An antibody Fv against a carp immunoglobulin V-set domain

The surface covered by this antibody was a stretch of beta strands and neighboring loops, where lysines and acidic side chains lay among leucines, alanines and a tyrosine. It belonged to an immunoglobulin V-set domain-containing protein from the common carp, Cyprinus carpio carpio. Every structure and binding outcome here came from computer prediction, and nothing was measured at the bench.

The target sequence was: MEGESVTLNTDVTEIHKHDDILWKYGAEKSLIAKINQETGNSSTYDVPDGRFRDRLKLDDQTGSLTITNITTQHAGLYEVKIAAAKLSSKTFILSVFQRGQCLE

The starting Fv was: VH: DVQLQESGPGLVKPSQSLSLTCSVTGYSSTSGDRVSWIRQFPGNKLEWMGYIDLGGNTNFNPSLKSRFSITRDTSKNQFFLKLNSVTTEDTATYYCTRDDEDTDVDAFWGQGTSVTVSS VL: DIQLTQTTSSLSASLGDRVTISCRASQDVGGMLNWYQQKPDGTVKLLIYYARYSGSGVPSRFTASGSGRDYSLAISNLEQEDIATYFCQQTWGTLLTFGGGTKLEIK

Co-folded model of the target and the binder:
């Protein structure tokens, strides 16, 4: 629902030292969030039109991504890459509907 | 295993269109959805041209996007490059590649096909 | 566009040596950097992906390291079949780019 928060879960129970988590958005696979391999710090990034500014939160224990105050602009394909002992990924399709949206 | 083979004409005249086929055989449980085209110029420089995935989504090198397209025939597992309005600067060896779904990496490469653009 | 610079374009070494090939990105690429081997006949093989994982069937004497902007590929105990050109590739951006290549010769 528009205006709410959504969490995309990695299903990882624990991120170990030196693991990386990378979140990509859209067909262009733009990087929007990561956990830094060297420091373990998390970072979030915007795309050129600013739609993610101040809306992304990354869980430093699981790498799960929370998008706050969602709008229809946040709909689309999200992918997480998990660089641990091996590289793995998971994909999400986010659909966002406006309040009171007409069905036609 | 996944295997790729490029085919098409080796000689194209300037201002014409270049058409190449990538035939993909075999499979892997981790084989990804994307087929890419990469070319290597004389002098070894590699240039990524773009990809198409099974959903039909594309991502193209901006320097080529108005001239370049990829299409596919999923029933034959074939992928087609078209590059319009070629010049001698398009002379290169053209490779098609297939990604590994988990790594998003060009893990499987064809042998490459040489294309010369000449009058 | 993200440029990848392999400052050494050509390098000569002896059998059994260890060599290191460098790749520097014009910006931080977050470990999203791959290494490929191109044999003289044009055959290309993935060696390393995500700056640290070995591709399928790649001998353990190929190792890689790096982070941020600076990456390297190390080849130990050089063998004759290692005669090839080595390319780095970044996948951080939506436009994928390659380094200029480093040609390895065995003397």
């Amino acid at each position: 629902m528009e205006g709410e928060s959504v969490t995309l879960n990695t299903d990882v129970t624990e991120i170990h030292k030196h693991d990386d988590i990378l979140w990509k958005y859209g067909a262009e696979k733009s990087l929007i969030a990561k956990i830094n391999q060297e420091t373990g710090n998390s970072s979030t990034y915007d795309v050129p039109d600013g739609r993610f500014r101040d809306r992304l939160k990354l869980d430093d224990q699981t790498g799960s991504l929370t998008i706050t105050n969602i709008t229809t602009q946040h709909a689309g394909l999200y992918e997480v890459k998990i660089a641990a002992a091996k590289l793995s990924s998971k994909t999400f399709i986010l659909s966002v509907f406006q309040r009171g949206q007409c069905l036609e | 295993d996944v295997q790729l083979q490029e085919s098409g004409p080796g000689l194209v005249k300037p201002s014409q269109s270049l058409s190449l086929t990538c035939s993909v055989t075999g499979y892997s449980s981790t084989s990804g959805d994307r087929v890419s085209w990469i070319r290597q110029f004389p002098g070894n420089k590699l240039e990524w041209m773009g990809y198409i995935d099974l959903g039909g989504n594309t991502n193209f090198n901006p320097s080529l996007k108005s001239r370049f397209s990829i299409t596919r025939d999923t029933s034959k597992n074939q992928f087609f490059l078209k590059l319009n309005s070629v010049t001698t600067e398009d002379t290169a060896t053209y490779y098609c590649t297939r990604d590994d779904e988990d790594t998003d990496v060009d893990a499987f490469w064809g042998q490459g096909t040489s294309v010369t653009v000449s009058s | 566009d993200i440029q990848l610079t392999q400052t050494t374009s050509s390098l000569s070494a002896s059998l059994g040596d260890r060599v290191t090939i460098s790749c520097r990105a014009s910006q931080d690429v977050g470990g999203m950097l791959n290494w490929y081997q191109q044999k003289p006949d044009g055959t290309v093989k993935l060696l390393i992906y995500y700056a640290r994982y070995s591709g399928s069937g790649v001998p353990s004497r190929f190792t890689a390291s790096g982070s941020g902007r600076d990456y390297s590929l190390a080849i130990s105990n050089l063998e004759q079949e290692d005669i090839a050109t080595y390319f780095c590739q970044q996948t951080w951006g939506t436009l994928l780019t390659f380094g200029g290549g480093t040609k390895l010769e065995i003397k």

Numbering runs sequentially along each chain. Antibody residues carry VH or VL, and residues without a prefix belong to the target.

At the start, VH D104 formed a salt bridge with K29, and VH Y51 hydrogen-bonded to the backbone of A27. VL Y50, VL R52 and VL Y53 faced the region around D20 and A83, while VL W92 rested on L31 and Y45. This design was our initial reference, meaning the best so far, on which each variant was built and against which it was judged.

We began with VL M32L in CDR-L1, VL Y53R in CDR-L2 and VL W92Y in CDR-L3, and computed binding went up. The old tyrosine at VL 53 had lain along A83 through L87. The arginine formed a salt bridge with D20 and hydrogen bonds to the backbones of H18 and A83, a plausible match for an acidic spot with exposed carbonyls. VL L32 touched L31, whereas the methionine had touched L22 and K24, and VL Y92 kept the tryptophan's partners. Elsewhere, VL Y50 lost D20, while CDR-H3 gained contacts including a salt bridge from VH D104 to K24. No edit could take the credit alone, and all three entered the reference.

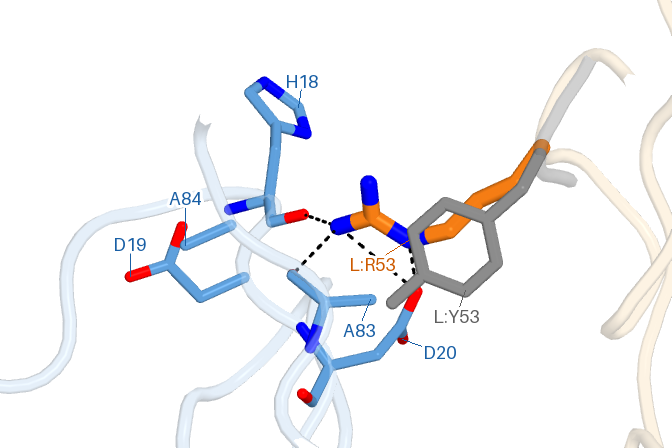
VL Y53R near H18, D20 and A83, with the old binder laid onto the new pose, the old side chain gray, the new one orange and target residues blue. These views use one predicted model apiece and draw its polar contacts as dashes; the text follows the consensus of the predictions, so the two can differ.

The next variant combined VL R52Q and VL R53L in CDR-L2 and was predicted to bind worse. Each arginine had paired with D20 and donated a hydrogen bond to the H18 backbone. No reliable pose emerged, but losing positive charge beside an aspartate was a likely cause. The reference stood.

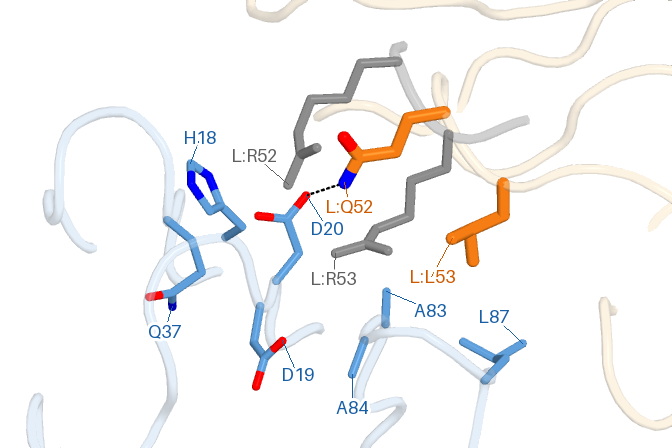
VL R52Q and VL R53L with H18, D19, D20, Q37 and A83.

With VH D104R in CDR-H3 and VL G30E in CDR-L1, computed binding fell steeply. The aspartate had formed salt bridges with K24, K29 and K81, and the glycine's backbone had hydrogen-bonded to K34. The variant could not be placed with confidence. An arginine among lysines would be expected to repel them, although the glutamate may have contributed too.

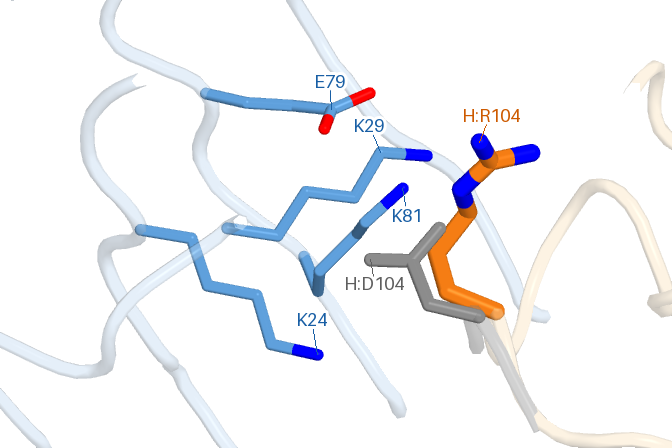
VH D104R, laid onto the earlier pose, with K24, K29, E79 and K81.

VH V35W, in CDR-H1, left computed binding about the same. Neither side chain made lasting contact with the target, so the added bulk apparently had nothing there to grip. The hydrogen bond from VL G30 to K34 dropped out without evident cost, and the valine stayed.

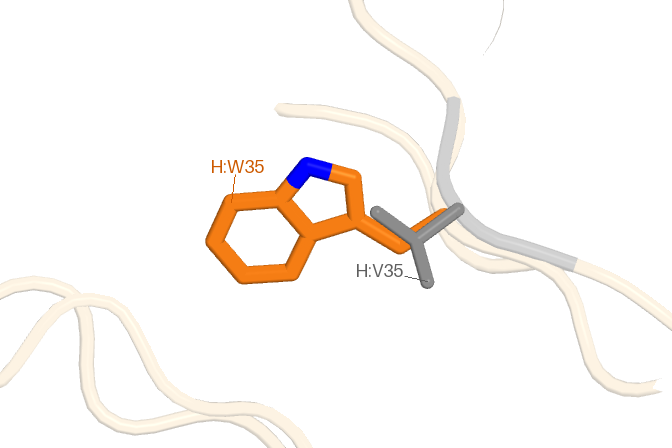
VH V35W, with no target residue close enough to be drawn.

Then came VL Y50E in CDR-L2 with VL Y92D in CDR-L3, a pair predicted to be very harmful. The first tyrosine had rested on L22, the second on L31 and Y45. The new pose was uncertain. Carboxylates are costly to bury against nonpolar surface, which could have explained trouble at either site.

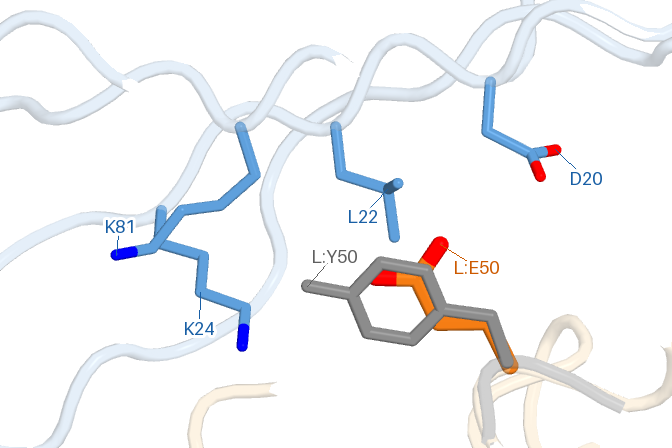
VL Y50E, laid onto the earlier pose, with D20, L22, K24 and K81.

The variant carrying VH D104Y and VL G30R was predicted to bind much more weakly. No trustworthy pose was found. Tyrosine could not replace the aspartate's charge pairing with the lysines, and arginine put a long cation where glycine had met K34. Because the same two positions had again changed together, their effects remained entangled.

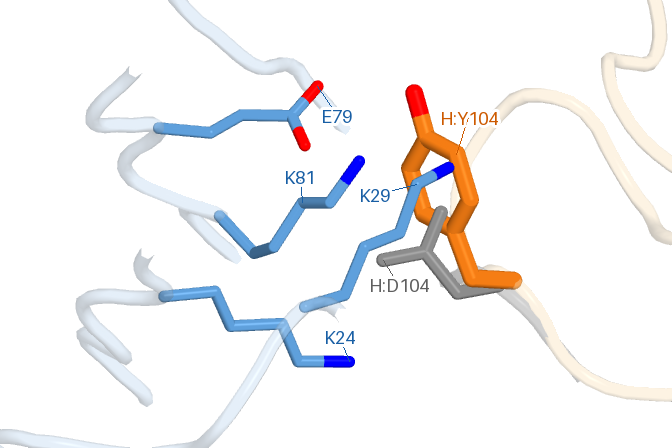
VH D104Y, laid onto the earlier pose, with K24, K29, E79 and K81.

VL R52L, on its own, sent computed binding down. The arginine had engaged D20 and the H18 backbone and leaned on Q37, and with leucine the pose became doubtful. Leucine offers neither charge nor a side-chain hydrogen bond, so this result suggested that those polar interactions mattered in their own right.

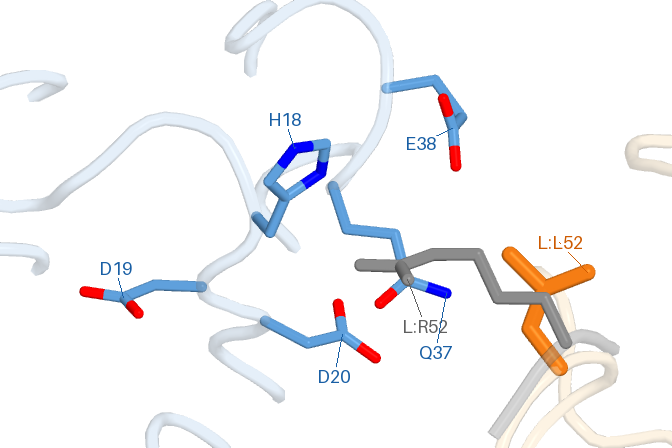
VL R52L with H18, D19, D20, Q37 and E38.

Next, the framework edit VL Y49S joined VL R52Q and VL R53F, and the variant was predicted to bind far worse. It gave up the ring that had touched L87 and both arginines at D20, and had no dependable pose. The drop exceeded that of the earlier double arginine replacement, but either the serine or the phenylalanine could have made the difference.

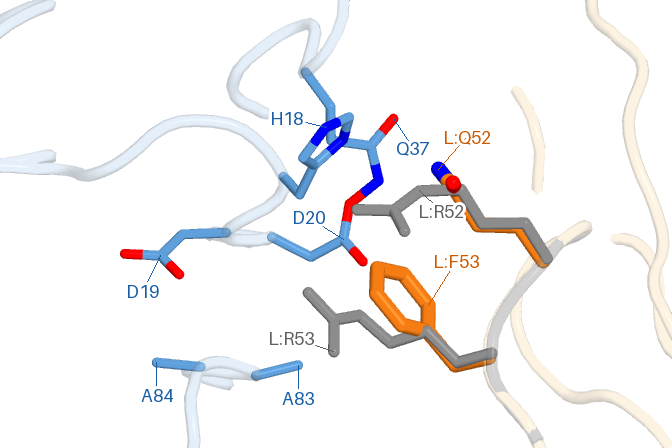
VL R52Q and VL R53F, laid onto the earlier pose, with H18, D20, Q37 and A83.

Computed binding dropped sharply with VL D28M, VL Y50M and VL Y92G. In the reference, the CDR-L1 aspartate only grazed Y45, whereas the tyrosines covered L22, L31 and Y45. With the pose unresolved, we could only infer that trading those rings for a flexible chain and a glycine removed useful packing.

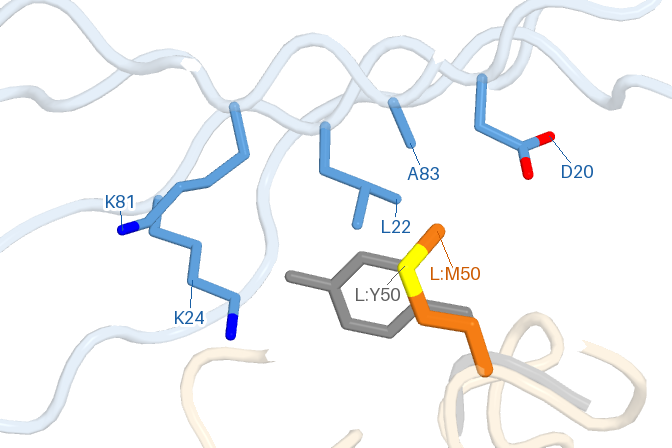
VL Y50M with D20, L22, K24, K81 and A83.

VH E101D, in CDR-H3, was predicted to be harmless, though no improvement. Both residues hydrogen-bonded to K81 through their backbone, which probably explained why a shorter side chain made little difference. VL R52 lost its touch on Q37, and the reference kept the glutamate.

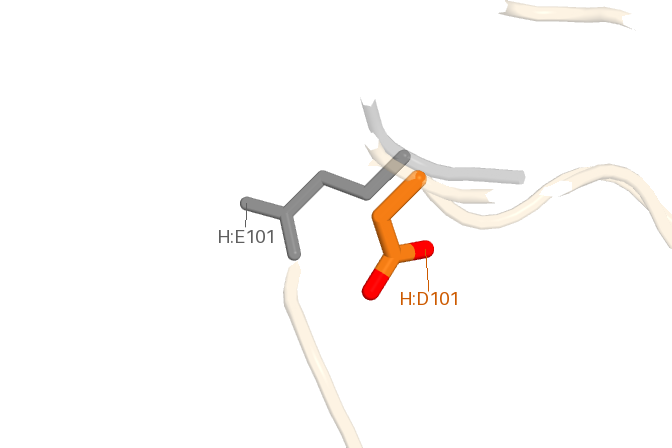
VH E101D, with no target residue near enough to be shown.

The single edit VL Y50S was predicted to be severely harmful. The tyrosine had lain against L22, and the serine variant found no convincing pose. A small polar side chain presumably left that leucine uncovered, and this time no other edit shared the blame.

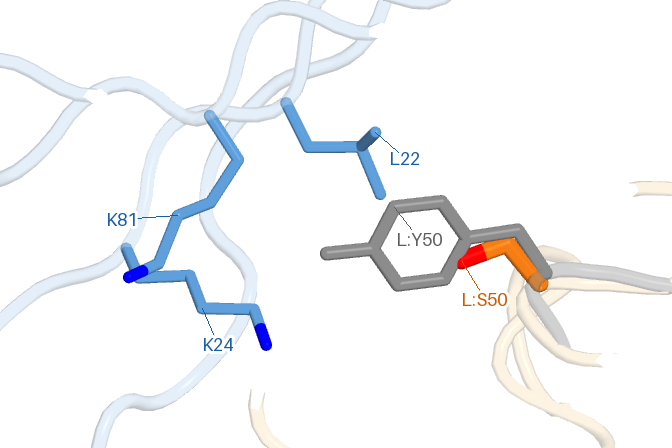
VL Y50S, laid onto the earlier pose, with L22, K24 and K81.

With VL Y50W at the same position, the Fv was predicted to bind more tightly. The tryptophan kept L22 and also reached K81 and L87, while VH D99 gained a salt bridge with K29. A broad ring can cover both leucines and the hydrocarbon stem of a lysine. A preference for large aromatic surface would also fit the serine, glutamate and methionine variants. This became the reference.

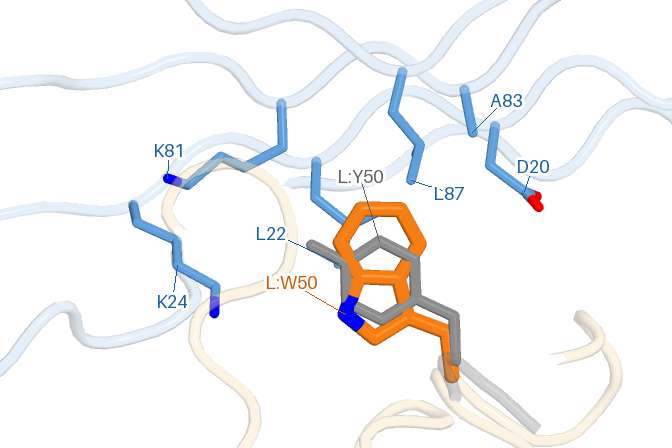
VL Y50W with D20, L22, K24, K81, A83 and L87.

For VL L32W, in CDR-L1, computed binding went down a long way. The leucine had sat against L31, and the tryptophan variant could not be reliably positioned. Since methionine and leucine had both been accommodated, the likely problem was a rigid ring too big for the space.

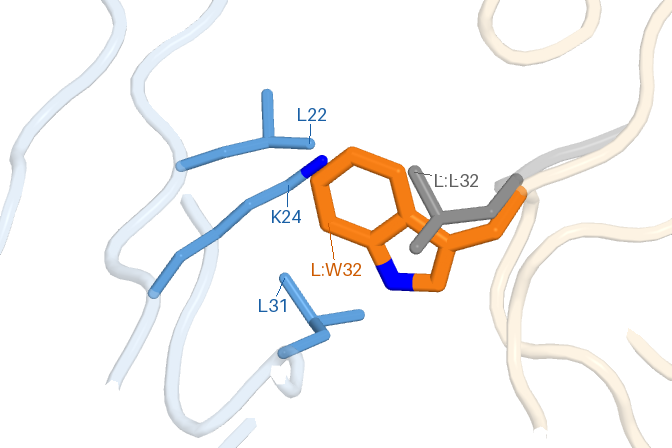
VL L32W, laid onto the earlier pose, with L22, K24 and L31.

VL G30A, in the same loop, was predicted to be helpful. The backbone hydrogen bond to K34 survived, and the new methyl group met Y45, although VL Y92 lost its contact with that tyrosine. A small nonpolar group seemed to suit a place where glutamate and arginine, each paired with another edit, had fared badly. The alanine went into the reference.

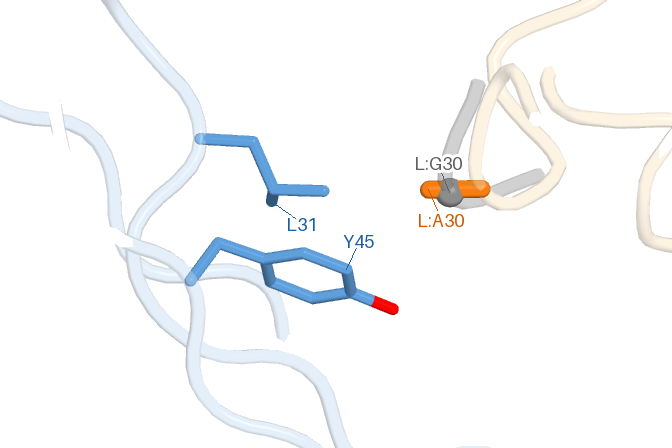
VL G30A with L31 and Y45.

A variant with VH N57Y in CDR-H2, VL L32F and VL R53K was predicted to bind far more weakly. The asparagine had touched A27, the leucine L31, and the arginine D20, H18 and A83. No secure pose remained. Phenylalanine may have crowded VL 32, and lysine keeps arginine's charge with less scope for hydrogen bonding, but the causes could not be separated.

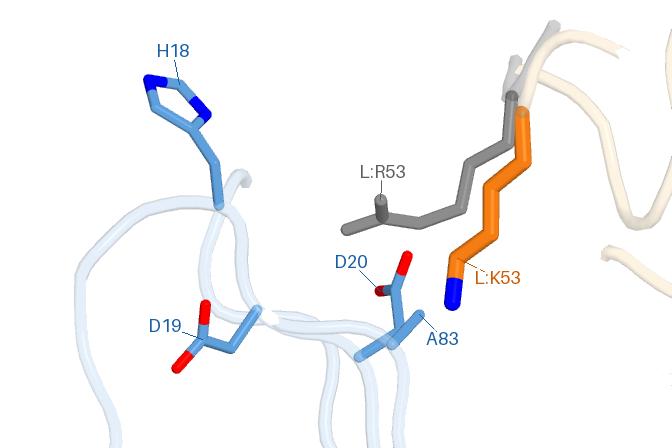
VL R53K, laid onto the earlier pose, with H18, D19, D20 and A83.

VH R34L, in CDR-H1, lowered computed binding. The arginine had sat close to K29, a like charge, but had also hydrogen-bonded to the A27 backbone. Leucine still touched K29, yet that bond vanished, as did the salt bridges from VH D33 and VH D99 to K29. The arginine apparently supported a polar network worth more than the repulsion cost.

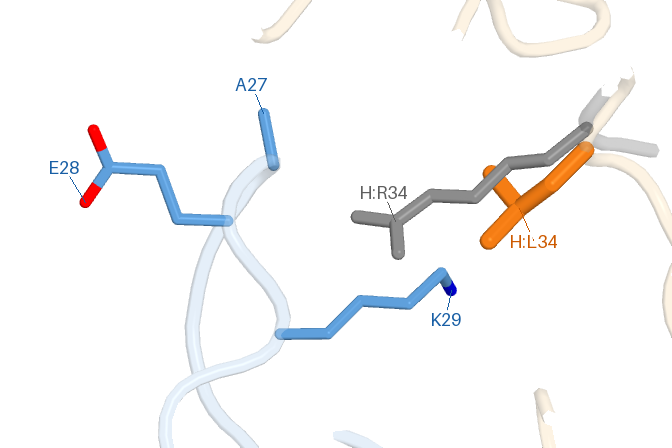
VH R34L with A27, E28 and K29.

Pairing VH Y51S in CDR-H2 with VL Y49S gave a variant predicted to bind much worse. The VH tyrosine had hydrogen-bonded to the A27 backbone, and the VL tyrosine had touched L87. The pose was unreliable. Serine was probably too short for either role, though neither edit was tried alone.

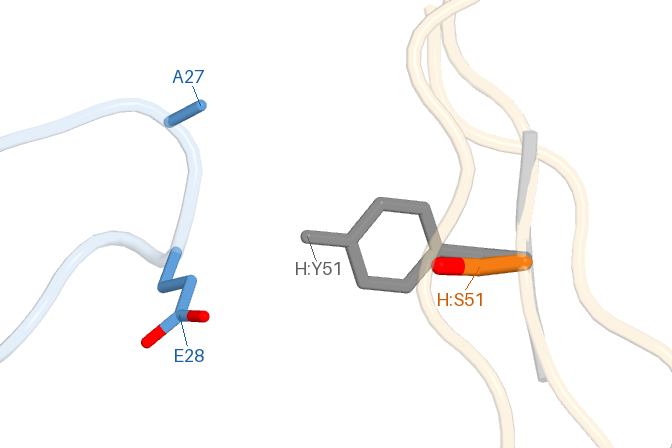
VH Y51S, laid onto the earlier pose, with A27 and E28.

With VH D102L and VH T103I in CDR-H3, computed binding rose. The leucine kept the aspartate's contacts with L87 and S88 but lost its hydrogen bond to S89, and the isoleucine met L87 as the threonine had. No new partner explained the gain, though nonpolar side chains may simply have been better company for L87. Both edits were kept, with their separate shares unknown.

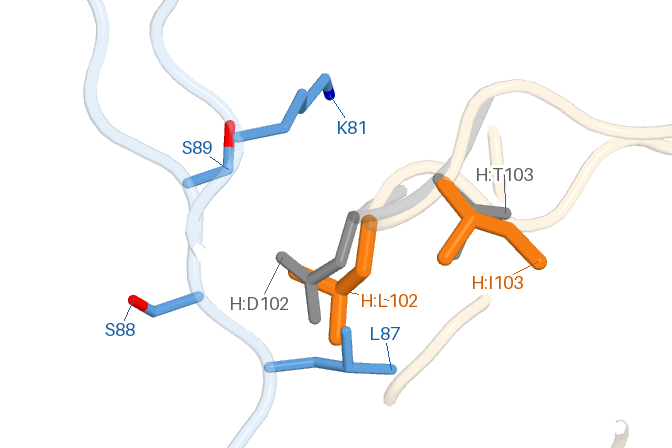
VH D102L and VH T103I with K81, L87, S88 and S89.

That variant was the best overall. It carried VH D102L and T103I with VL G30A, M32L, Y50W, Y53R and W92Y, had a confidently modelled interface, and was predicted to bind far better than the starting Fv.

Its sequence was: VH: DVQLQESGPGLVKPSQSLSLTCSVTGYSSTSGDRVSWIRQFPGNKLEWMGYIDLGGNTNFNPSLKSRFSITRDTSKNQFFLKLNSVTTEDTATYYCTRDDELIDVDAFWGQGTSVTVSS VL: DIQLTQTTSSLSASLGDRVTISCRASQDVAGLLNWYQQKPDGTVKLLIYWARRSGSGVPSRFTASGSGRDYSLAISNLEQEDIATYFCQQTYGTLLTFGGGTKLEIK

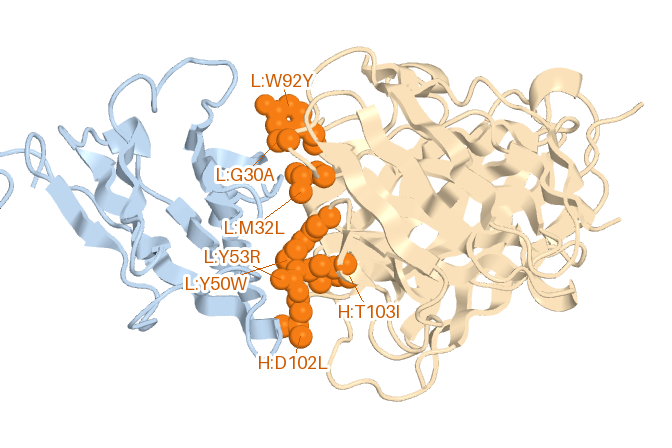
The whole final complex, with the target pale blue, the binder pale orange and side chains that differ from the start as orange spheres.

So what did this target want? The predictions favored matching its charged patches, with arginines at VL 52 and VL 53 facing D20 and nearby backbone, and an aspartate at VH 104 among K24, K29 and K81. Of these, only VL 52 was tested alone. They also favored arginine at VH 34, bonded to the backbone of the A27 loop, despite its closeness to K29.

On the nonpolar patches, the predictions favored a size suited to each site: tryptophan at VL 50 over L22 and K81, leucine at VL 32 against L31, and alanine at VL 30 against Y45. Evidence from combined edits supported aliphatic side chains at VH 102 and VH 103 and tyrosine at VL 49, all around L87, and an aromatic ring at VL 92. They argued against shrinking VL 50, forcing a large ring into VL 32, or replacing the arginine at VL 52 or VH 34 with leucine, and, less directly, against removing the negative charge that faced the lysines.